# Designing a nanobody against a DUF1949 domain-containing protein

The target is a DUF1949 domain-containing protein from Alcaligenaceae.

Target sequence: MAVFTLREPTSFEQDIKKSRFLALAAPVDSASQALAFFQAKGVPDATHNCWAYKIGSEYRFNDDGEPGGTAGRPILQAIEGQDCDRVAVLVIRWFGGVKLGTGGLVRAYGGVAAQCLRLADKQELIPMAALRCRCSFADLALVQSRFDSFGVQVQDEQFDAEGVQWVLNLPVEHKAEFQQSFINMTRGQGECEPLEQA

Starting nanobody, numbered sequentially along the chain: QVQLQESGGGLVQAGGSLRLSCAVSGSISSFNRMDWYRQAPGKQRELVASLSSSGSTNYADSVKGRFTITRDNAKNTVYLQMNSLKPEDTAVYYCHALRVITRGLINLDYYWGQGTQVTVSS

Here is the predicted structure of the unmutated complex.
């Protein structure tokens, strides 16, 4: 169940029945970043500046004067259909004198957004887990030597009289194997437990 | 101001080949993606081929296997090699470039060429 964000912003343009549609997509980390993107790239003279974003469970969309449900929601559906997350998409329309109808609008906004996202260079969002681990000084070098092979990122490191304690982040797919390896390397004397969600 | 100048279009028989060029007036390495679009009379403009700065390519299903997009950074030129041409490939072909500026606010610039006609006779 892979989910992707964009490595960089991208665009795609298409003419549909005399209307010009320009889709702009960008990776975003927050709702305020998404809204700033829409404000910065929206074209006030265009007929409509419709948009959507999705950031985990948070999503919003806007039809900007198109009939309800014909623009913003299709754009959001394109984000979801391309398995994207942490993405904002703006679709700008210049009306060309030929009405598309509600079905035509849904297909236009959804299609232009989807193609824009399809063109984008993407980066897989790797689910990460947090572990709190501790070991003695005797085991420190061996344990630390395995961090790179499991994709471990050290978030916190604290030393005391008996050894070291870490807060570690690593890909969820490697969590169980790393925990087992940690216990094996420390001969059952170390601790490596899930950290309550950060 | 960035300018894109297409060349290489013309008349060719079905089954033949053409190579389109798009000369960029600035440094082509400053662009994150270079594209070729086409528009046949009475039809919608459609993406034909796309090449990112990382080397990733994307092709329309109708041209996959027959067309190849490449670039030459030293000559500031992007190419579209078109093989096994069919009458339905007849269109005006446009070069398109995307530049992304990621310092601070997200910023996108995009540019179009004037187009070059490709006509494939049966």

All structures and binding effects described here are computed, and none has been measured.

## The CDR3 loop

Round 1 changes the binder's leucine 105 to valine, at a CDR3 position that makes no steady contact with the target. Predicted affinity turns out much higher, and Val105 is carried forward.

The valine makes no steady contact either, but its neighbours rearrange. The binder's Thr102 now packs on target Pro9, while its Ile106 leans against target Lys41 and forms a backbone hydrogen bond to it. Binder Asn107 and Leu108 lose their hydrogen bonds to that lysine, and the salt bridge from framework Arg45 to target Asp15 also goes. The gain is probably indirect, with the shorter, β-branched side chain favouring a loop shape that seats better.

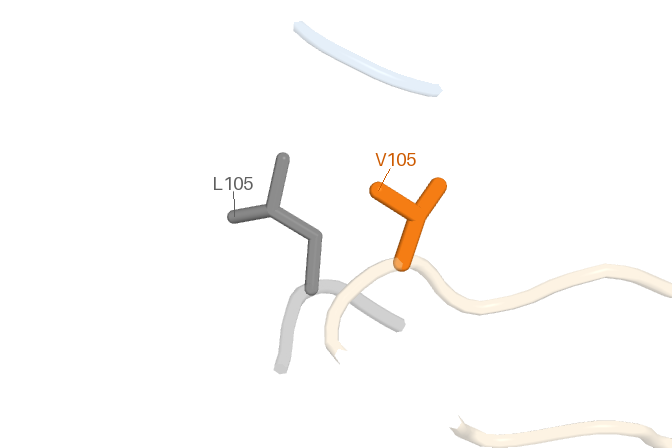
Leucine 105 to valine, with the old side chain gray and the new one orange; target residues, blue in these close-ups, are too distant to appear here. Each close-up shows one of several predicted models, with close polar atoms joined by dashes; only those that persist from model to model count as bonds in the text.

Round 2 takes tyrosine 110 to histidine. The tyrosine, late in CDR3, packs against Ser11 on a target strand. With this substitution the complex is predicted to form far less readily, and Tyr110 stays. No reliable binding arrangement emerges, so there are no new contacts to inspect. In this sequence the smaller ring may give up packing the loop depends on, though that is only a guess.

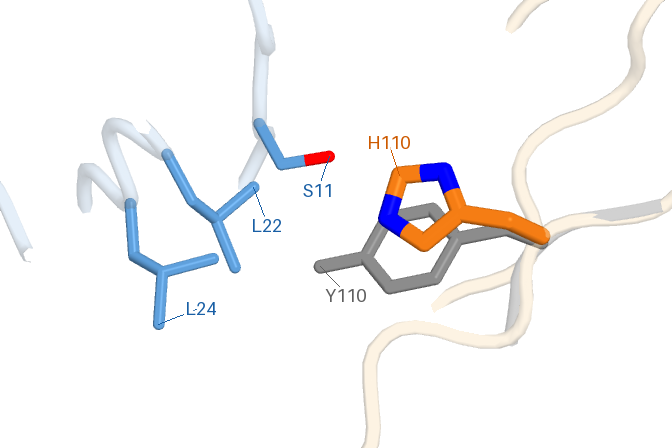
Tyrosine 110 to histidine, overlaid on the earlier pose near target Ser11, Leu22 and Leu24.

## CDR2 and CDR3 together

Round 3 combines serine 52 to histidine, serine 53 to lysine and leucine 98 to tyrosine. In CDR2, Ser52 hydrogen-bonds to target Asp121, and Ser53 only grazes that residue and Glu8. In CDR3, Leu98 rests on target Thr10. Relative to the best design so far, the variant sharply reduces predicted binding and is dropped. The model cannot place it with confidence. All three replacements are bulkier, so crowding is plausible, but none can be blamed individually.

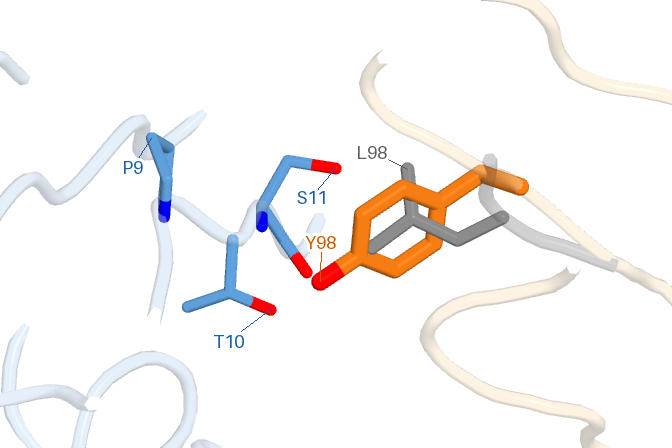
Leucine 98 to tyrosine, overlaid on the earlier pose beside target Pro9, Thr10 and Ser11.

Round 4 brings serine 52 to lysine, isoleucine 106 to leucine and leucine 108 to asparagine. Ser52 supplies its hydrogen bond to target Asp121, Ile106 sits against target Pro9, Phe37 and Lys41, and Leu108 covers target Pro9 and Thr10. Computed affinity comes out much lower, and the set is discarded. The binder's position becomes uncertain. Lysine could in principle pair with an aspartate, but it may be too long where serine already reaches. The other substitutions reshape a hydrophobic patch and make it more polar, which could matter just as much.

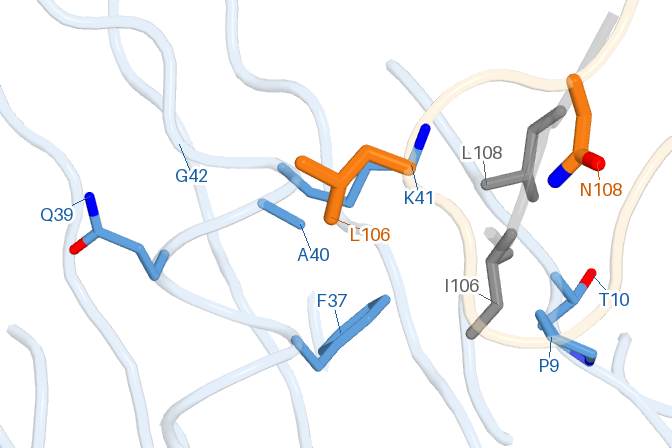
Isoleucine 106 to leucine and leucine 108 to asparagine, overlaid on the earlier pose near target Pro9, Thr10, Phe37 and Lys41.

## Beside the helix carrying Phe37 and Lys41

Round 5 changes only isoleucine 106 to glutamine. The isoleucine bridges target Pro9 and the helical residues Phe37 and Lys41, with its backbone bonded to the lysine. The modelled complex forms far less readily, so Ile106 remains. No convincing docked structure is found. Glutamine could still offer the same backbone hydrogen bond, which points to the side chain as the cause: a flexible amide is probably a poor substitute for branched hydrocarbon against proline and phenylalanine rings.

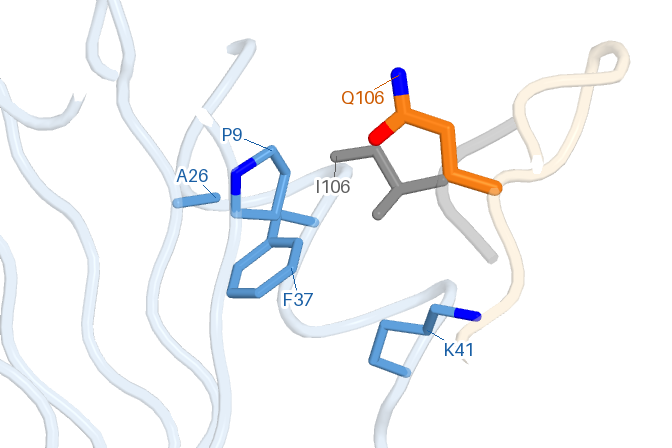
Isoleucine 106 to glutamine, overlaid on the earlier pose among target Pro9, Ala26, Phe37 and Lys41.

Round 6 moves one place along, taking asparagine 107 to aspartate. The asparagine now makes only glancing contact with target Lys41. The effect on predicted binding is a large reduction, and the substitution is not kept. The variant has no well-defined placement on the target. An acid near a lysine looks attractive on paper, and the faint original contact does not explain the loss.

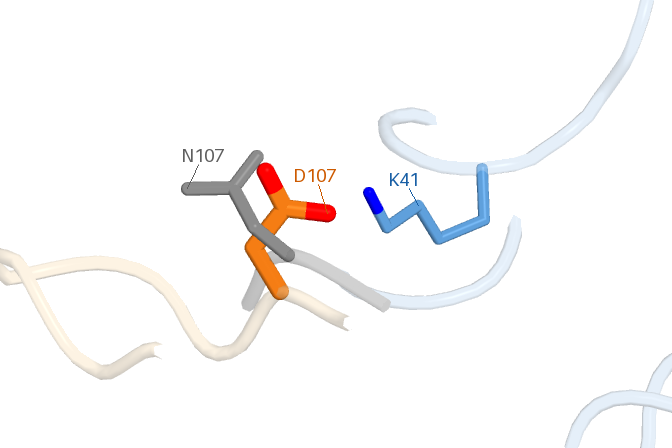
Asparagine 107 to aspartate, overlaid on the earlier pose next to target Lys41.

## Around Glu8, Thr10 and Asp121

Round 7 changes arginine 33 to proline, serine 53 to proline and serine 54 to threonine. Arg33, in CDR1, hydrogen-bonds to target Thr10 and the backbone of Ser11, and also lies against target Leu119. Ser53 brushes target Glu8 and Asp121, and Ser54 hydrogen-bonds to that aspartate. Predicted affinity turns out far lower, and none of the three is retained. The model settles on no dependable complex. Proline cannot supply the arginine's hydrogen bonds, and new prolines might distort both loops, but these effects cannot be separated.

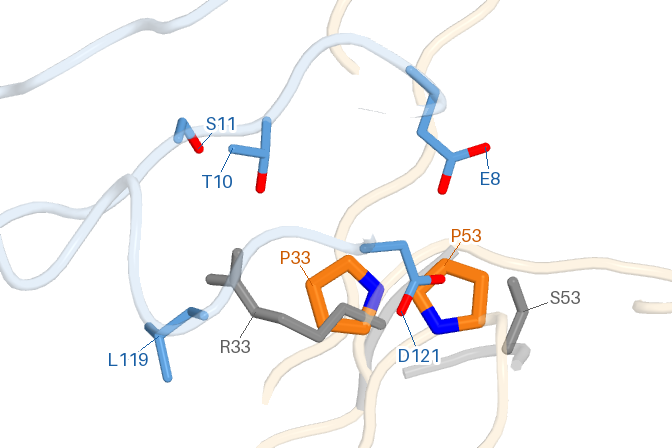
Arginine 33 to proline and serine 53 to proline, overlaid on the earlier pose near target Glu8, Thr10, Ser11, Leu119 and Asp121.

Round 8 combines serine 54 to arginine, leucine 98 to glycine and leucine 108 to glycine. The serine bonds to target Asp121, while both leucines pack on target Thr10 and Leu108 also reaches Pro9. The complex is expected to form much less readily, and the best design so far stands. Again the docking is unresolved. The glycines remove packing surface and probably loosen CDR3, although the long arginine could contribute too.

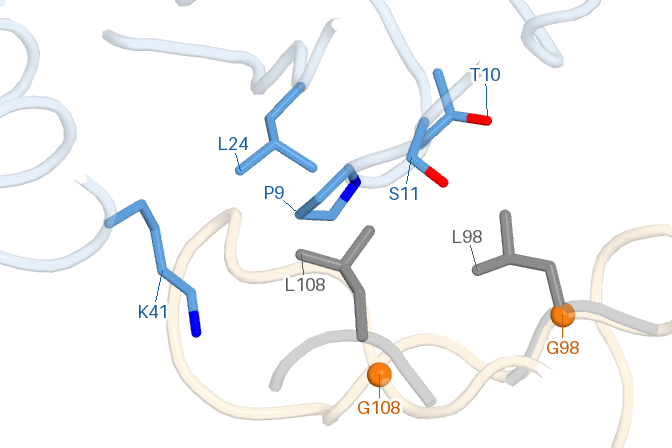
Leucine 98 to glycine and leucine 108 to glycine, overlaid on the earlier pose near target Pro9, Thr10, Ser11 and Leu24.

Round 9 takes asparagine 32 to tyrosine. This CDR1 asparagine lies against Glu8, in a target loop, and hydrogen-bonds to it. The variant greatly weakens computed binding and is set aside. It yields no trustworthy binding geometry. Tyrosine can also donate a hydrogen bond, but its hydroxyl sits at the far end of a rigid ring, probably overshooting a partner that the short amide reaches comfortably.

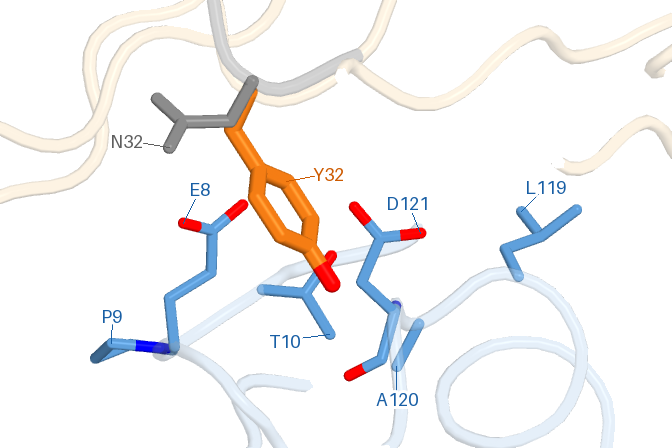
Asparagine 32 to tyrosine, overlaid on the earlier pose near target Glu8, Pro9, Thr10 and Asp121.

## Pro9 and the flanking helices

Round 10 changes valine 100 to tyrosine, isoleucine 106 to methionine and tyrosine 110 to tryptophan, all in CDR3. Val100 packs on target Pro9, Ile106 on target Pro9, Phe37 and Lys41, and Tyr110 on target Ser11. Modelled affinity is much lower, and the combination is dropped. Its placement is too uncertain to read contacts from. Each replacement is larger or longer, so the loop may no longer fit, though no single culprit is identified.

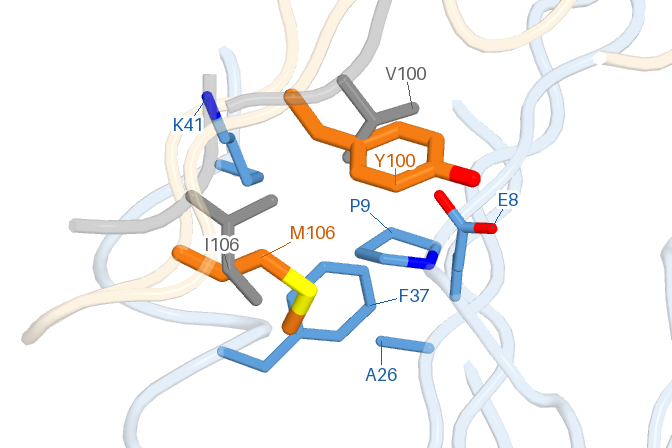
Valine 100 to tyrosine and isoleucine 106 to methionine, with target Glu8, Pro9, Ala26, Phe37 and Lys41.

Round 11 changes asparagine 58 to tyrosine, isoleucine 101 to threonine and asparagine 107 to glutamate. Asn58, in CDR2, packs on Leu119 in a target helix. Ile101 has no steady partner, and Asn107 skims target Lys41. The complex is predicted to form more readily, and all three substitutions are carried forward.

Tyr58 spreads along the helix, packing on target Gln115, Arg118 and Leu119 and hydrogen-bonding to Gln115. An aromatic ring suits the hydrocarbon portions of these long side chains. Thr101 still has no steady contact, and Glu107 only skims the lysine, with no salt bridge. The tyrosine is the most visible explanation, but it is not tested alone and cannot take sole credit. Evidently an acid at 107 can be accommodated, at least in this company.

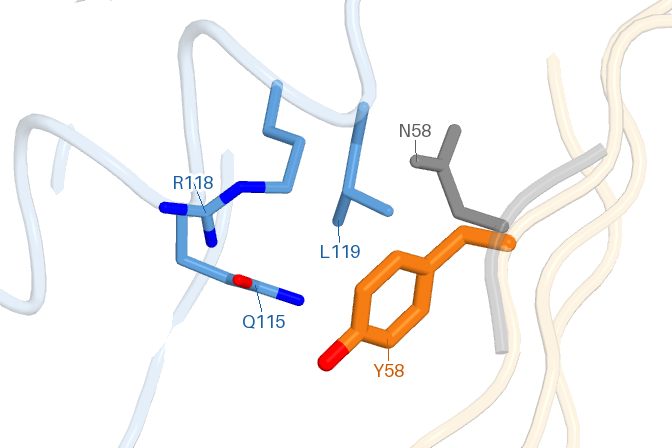
Asparagine 58 to tyrosine, beside target Gln115, Arg118 and Leu119.

## The segment from Glu8 to Ser11

Round 12 takes valine 100 to tryptophan, at a position resting on target Pro9. Against the new best design so far, this strongly reduces predicted binding, so Val100 stays. The tryptophan packs on target Glu8 as well as Pro9, but binder Asn32 loses its hydrogen bond to Glu8, and binder Tyr58 loses its packing on target Gln115 and Arg118. The large ring seems to gain local contact by nudging the rest of the binder out of position.

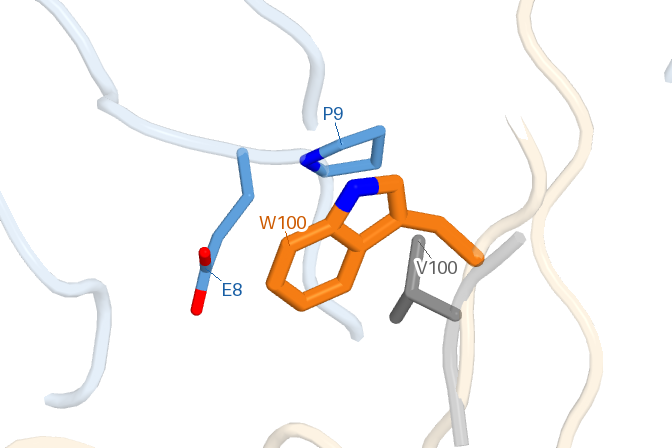
Valine 100 to tryptophan, with target Glu8 and Pro9.

Round 13 shortens leucine 98 to alanine, where the leucine packs against target Thr10. Computed affinity turns out far lower, and the leucine is kept. The model finds no secure fit. A methyl group probably cannot span the gap to the threonine. The glycine and tyrosine variants also fared badly, which is consistent with a need for medium hydrophobic bulk, although both carried other substitutions.

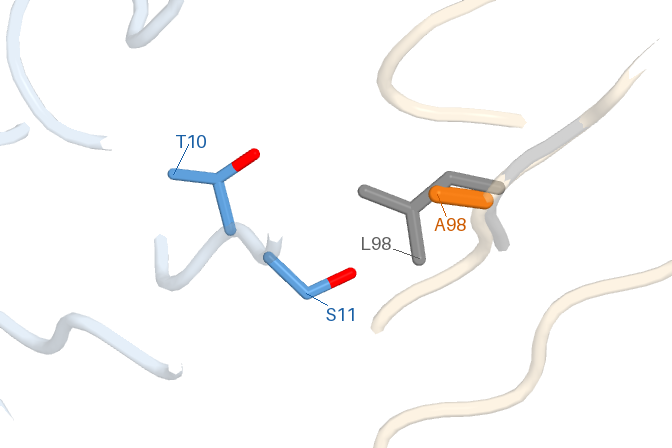
Leucine 98 to alanine, with target Thr10 and Ser11.

Round 14 changes arginine 33 to phenylalanine. The arginine still bonds to target Thr10 and the Ser11 backbone while packing on Leu119. The complex is expected to form far less readily, and the substitution is discarded. No credible arrangement is obtained. A phenyl ring might pack against the leucine, but it cannot donate hydrogen bonds to the strand, and that is the likely cost.

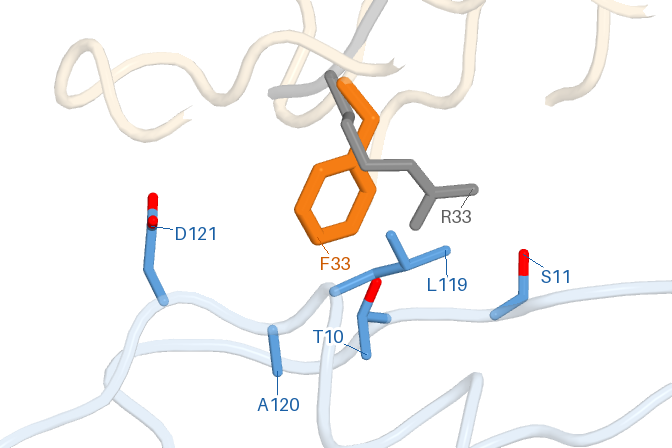
Arginine 33 to phenylalanine, overlaid on the earlier pose near target Thr10, Ser11, Leu119 and Asp121.

Round 15 takes leucine 108 to arginine. By now this leucine contacts target Leu24 along with Pro9 and Thr10. The variant cuts predicted binding severely, and Leu108 remains. The binding mode is left undetermined. This patch is largely nonpolar and includes no acidic partner, so burying a long, charged side chain there is probably expensive.

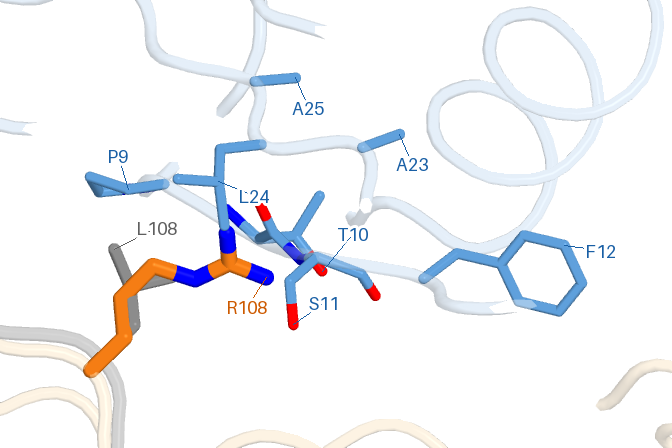
Leucine 108 to arginine, overlaid on the earlier pose near target Pro9, Thr10, Ser11, Phe12 and Leu24.

Round 16 changes arginine 33 to lysine, at the position that links target Thr10, Ser11 and Leu119. Modelled affinity comes out much lower, and the arginine stays. This variant cannot be docked reliably either. Since lysine preserves the charge, charge alone appears insufficient. Arginine's broad, flat guanidinium group can bond to neighbouring acceptors at once, a geometry that lysine, phenylalanine and proline all lack.

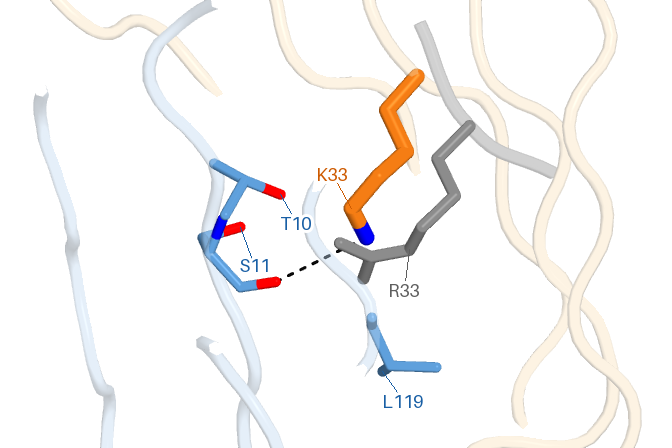
Arginine 33 to lysine, with target Thr10, Ser11 and Leu119.

Round 17 returns to tyrosine 110 to histidine, with the tyrosine still packed on target Ser11. The complex is predicted to form more readily, and His110 is carried forward.

The histidine keeps the packing and adds a hydrogen bond to Ser11, plausibly because its ring nitrogens lie nearer the backbone than tyrosine's hydroxyl does. The same substitution was strongly unfavourable in round 2, and the only sequence differences are Tyr58, Thr101 and Glu107. These may steady the complex enough for the histidine to find its partner, though the contacts do not establish that.

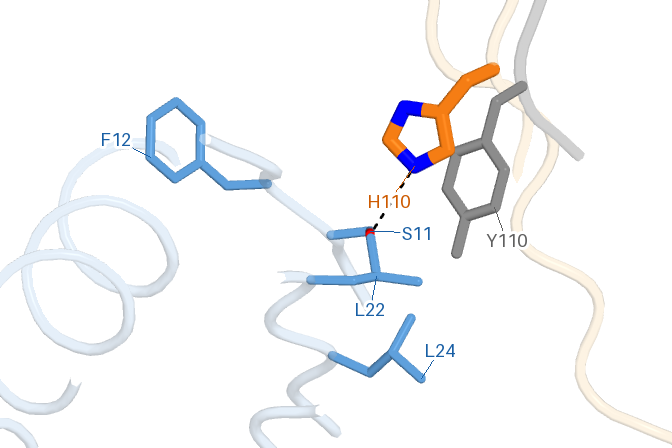
Tyrosine 110 to histidine, with target Ser11, Phe12, Leu22 and Leu24.

## The edge of CDR1

Round 18 changes phenylalanine 31 to leucine, at a position with no steady target contact. The variant does essentially nothing to predicted binding, and Phe31 is retained. Leucine makes no steady contact either, as one would expect if this side chain lies outside the interface.

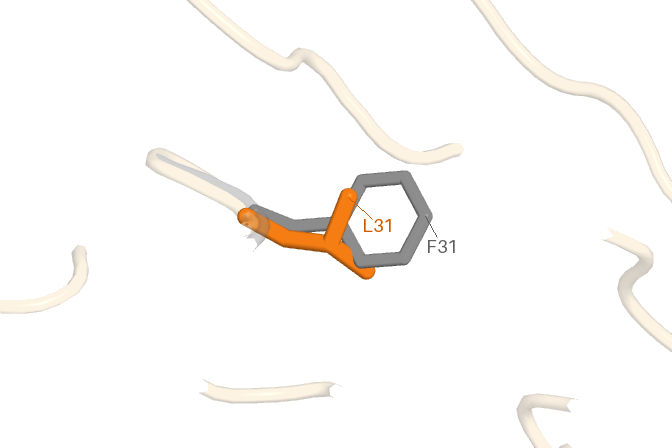
Phenylalanine 31 to leucine, with no target residue near enough to be drawn.

## What this target wants from a binder

The best design overall comes from round 17 and carries Tyr58, Thr101, Val105, Glu107 and His110. It is predicted to bind far better than the starting nanobody, and its interface is modelled with confidence.

Final sequence: QVQLQESGGGLVQAGGSLRLSCAVSGSISSFNRMDWYRQAPGKQRELVASLSSSGSTYYADSVKGRFTITRDNAKNTVYLQMNSLKPEDTAVYYCHALRVTTRGVIELDHYWGQGTQVTVSS

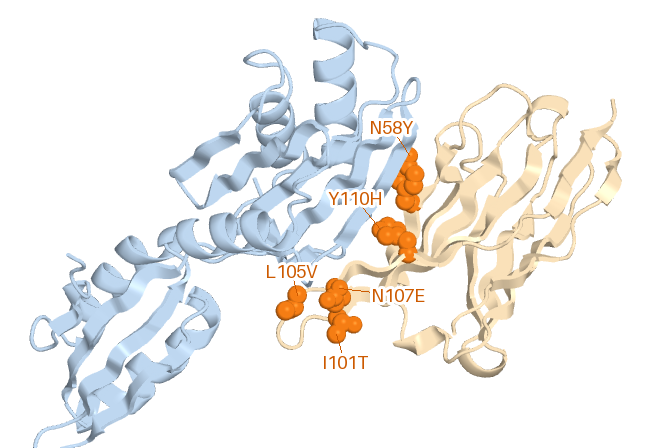
The whole final complex, with the target pale blue, the binder pale orange and the side chains that differ from the start as orange spheres.

The predictions favour a close-fitting hydrophobic CDR3 around target Pro9 and Thr10. Binder Leu98 and Val100 cover these residues, Ile106 extends to target Phe37 and bonds to Lys41 through its backbone, and Leu108 reaches target Leu24. Medium or small aliphatic side chains suit these positions, with valine at 105 apparently shaping the loop from outside the interface.

Around that core, the models favour precisely placed hydrogen bonds: binder Asn32 to target Glu8, and binder Arg33 to target Thr10 and the Ser11 backbone. Binder Ser52 and Ser54 bond to target Asp121, though neither is tested alone. An aromatic at binder position 58 lies well along the target helix from Gln115 to Leu119, and framework Tyr37 and Leu47 pack on target Phe12. Histidine at binder position 110 is favoured only in the design that already carries the round 11 substitutions.

The predictions argue against bulky rings at binder positions 32 and 100, trimming Leu98, and polar or charged side chains at 106 and 108. They also disfavour aspartate at 107, at least in the earlier design, and replacing Arg33, even with lysine.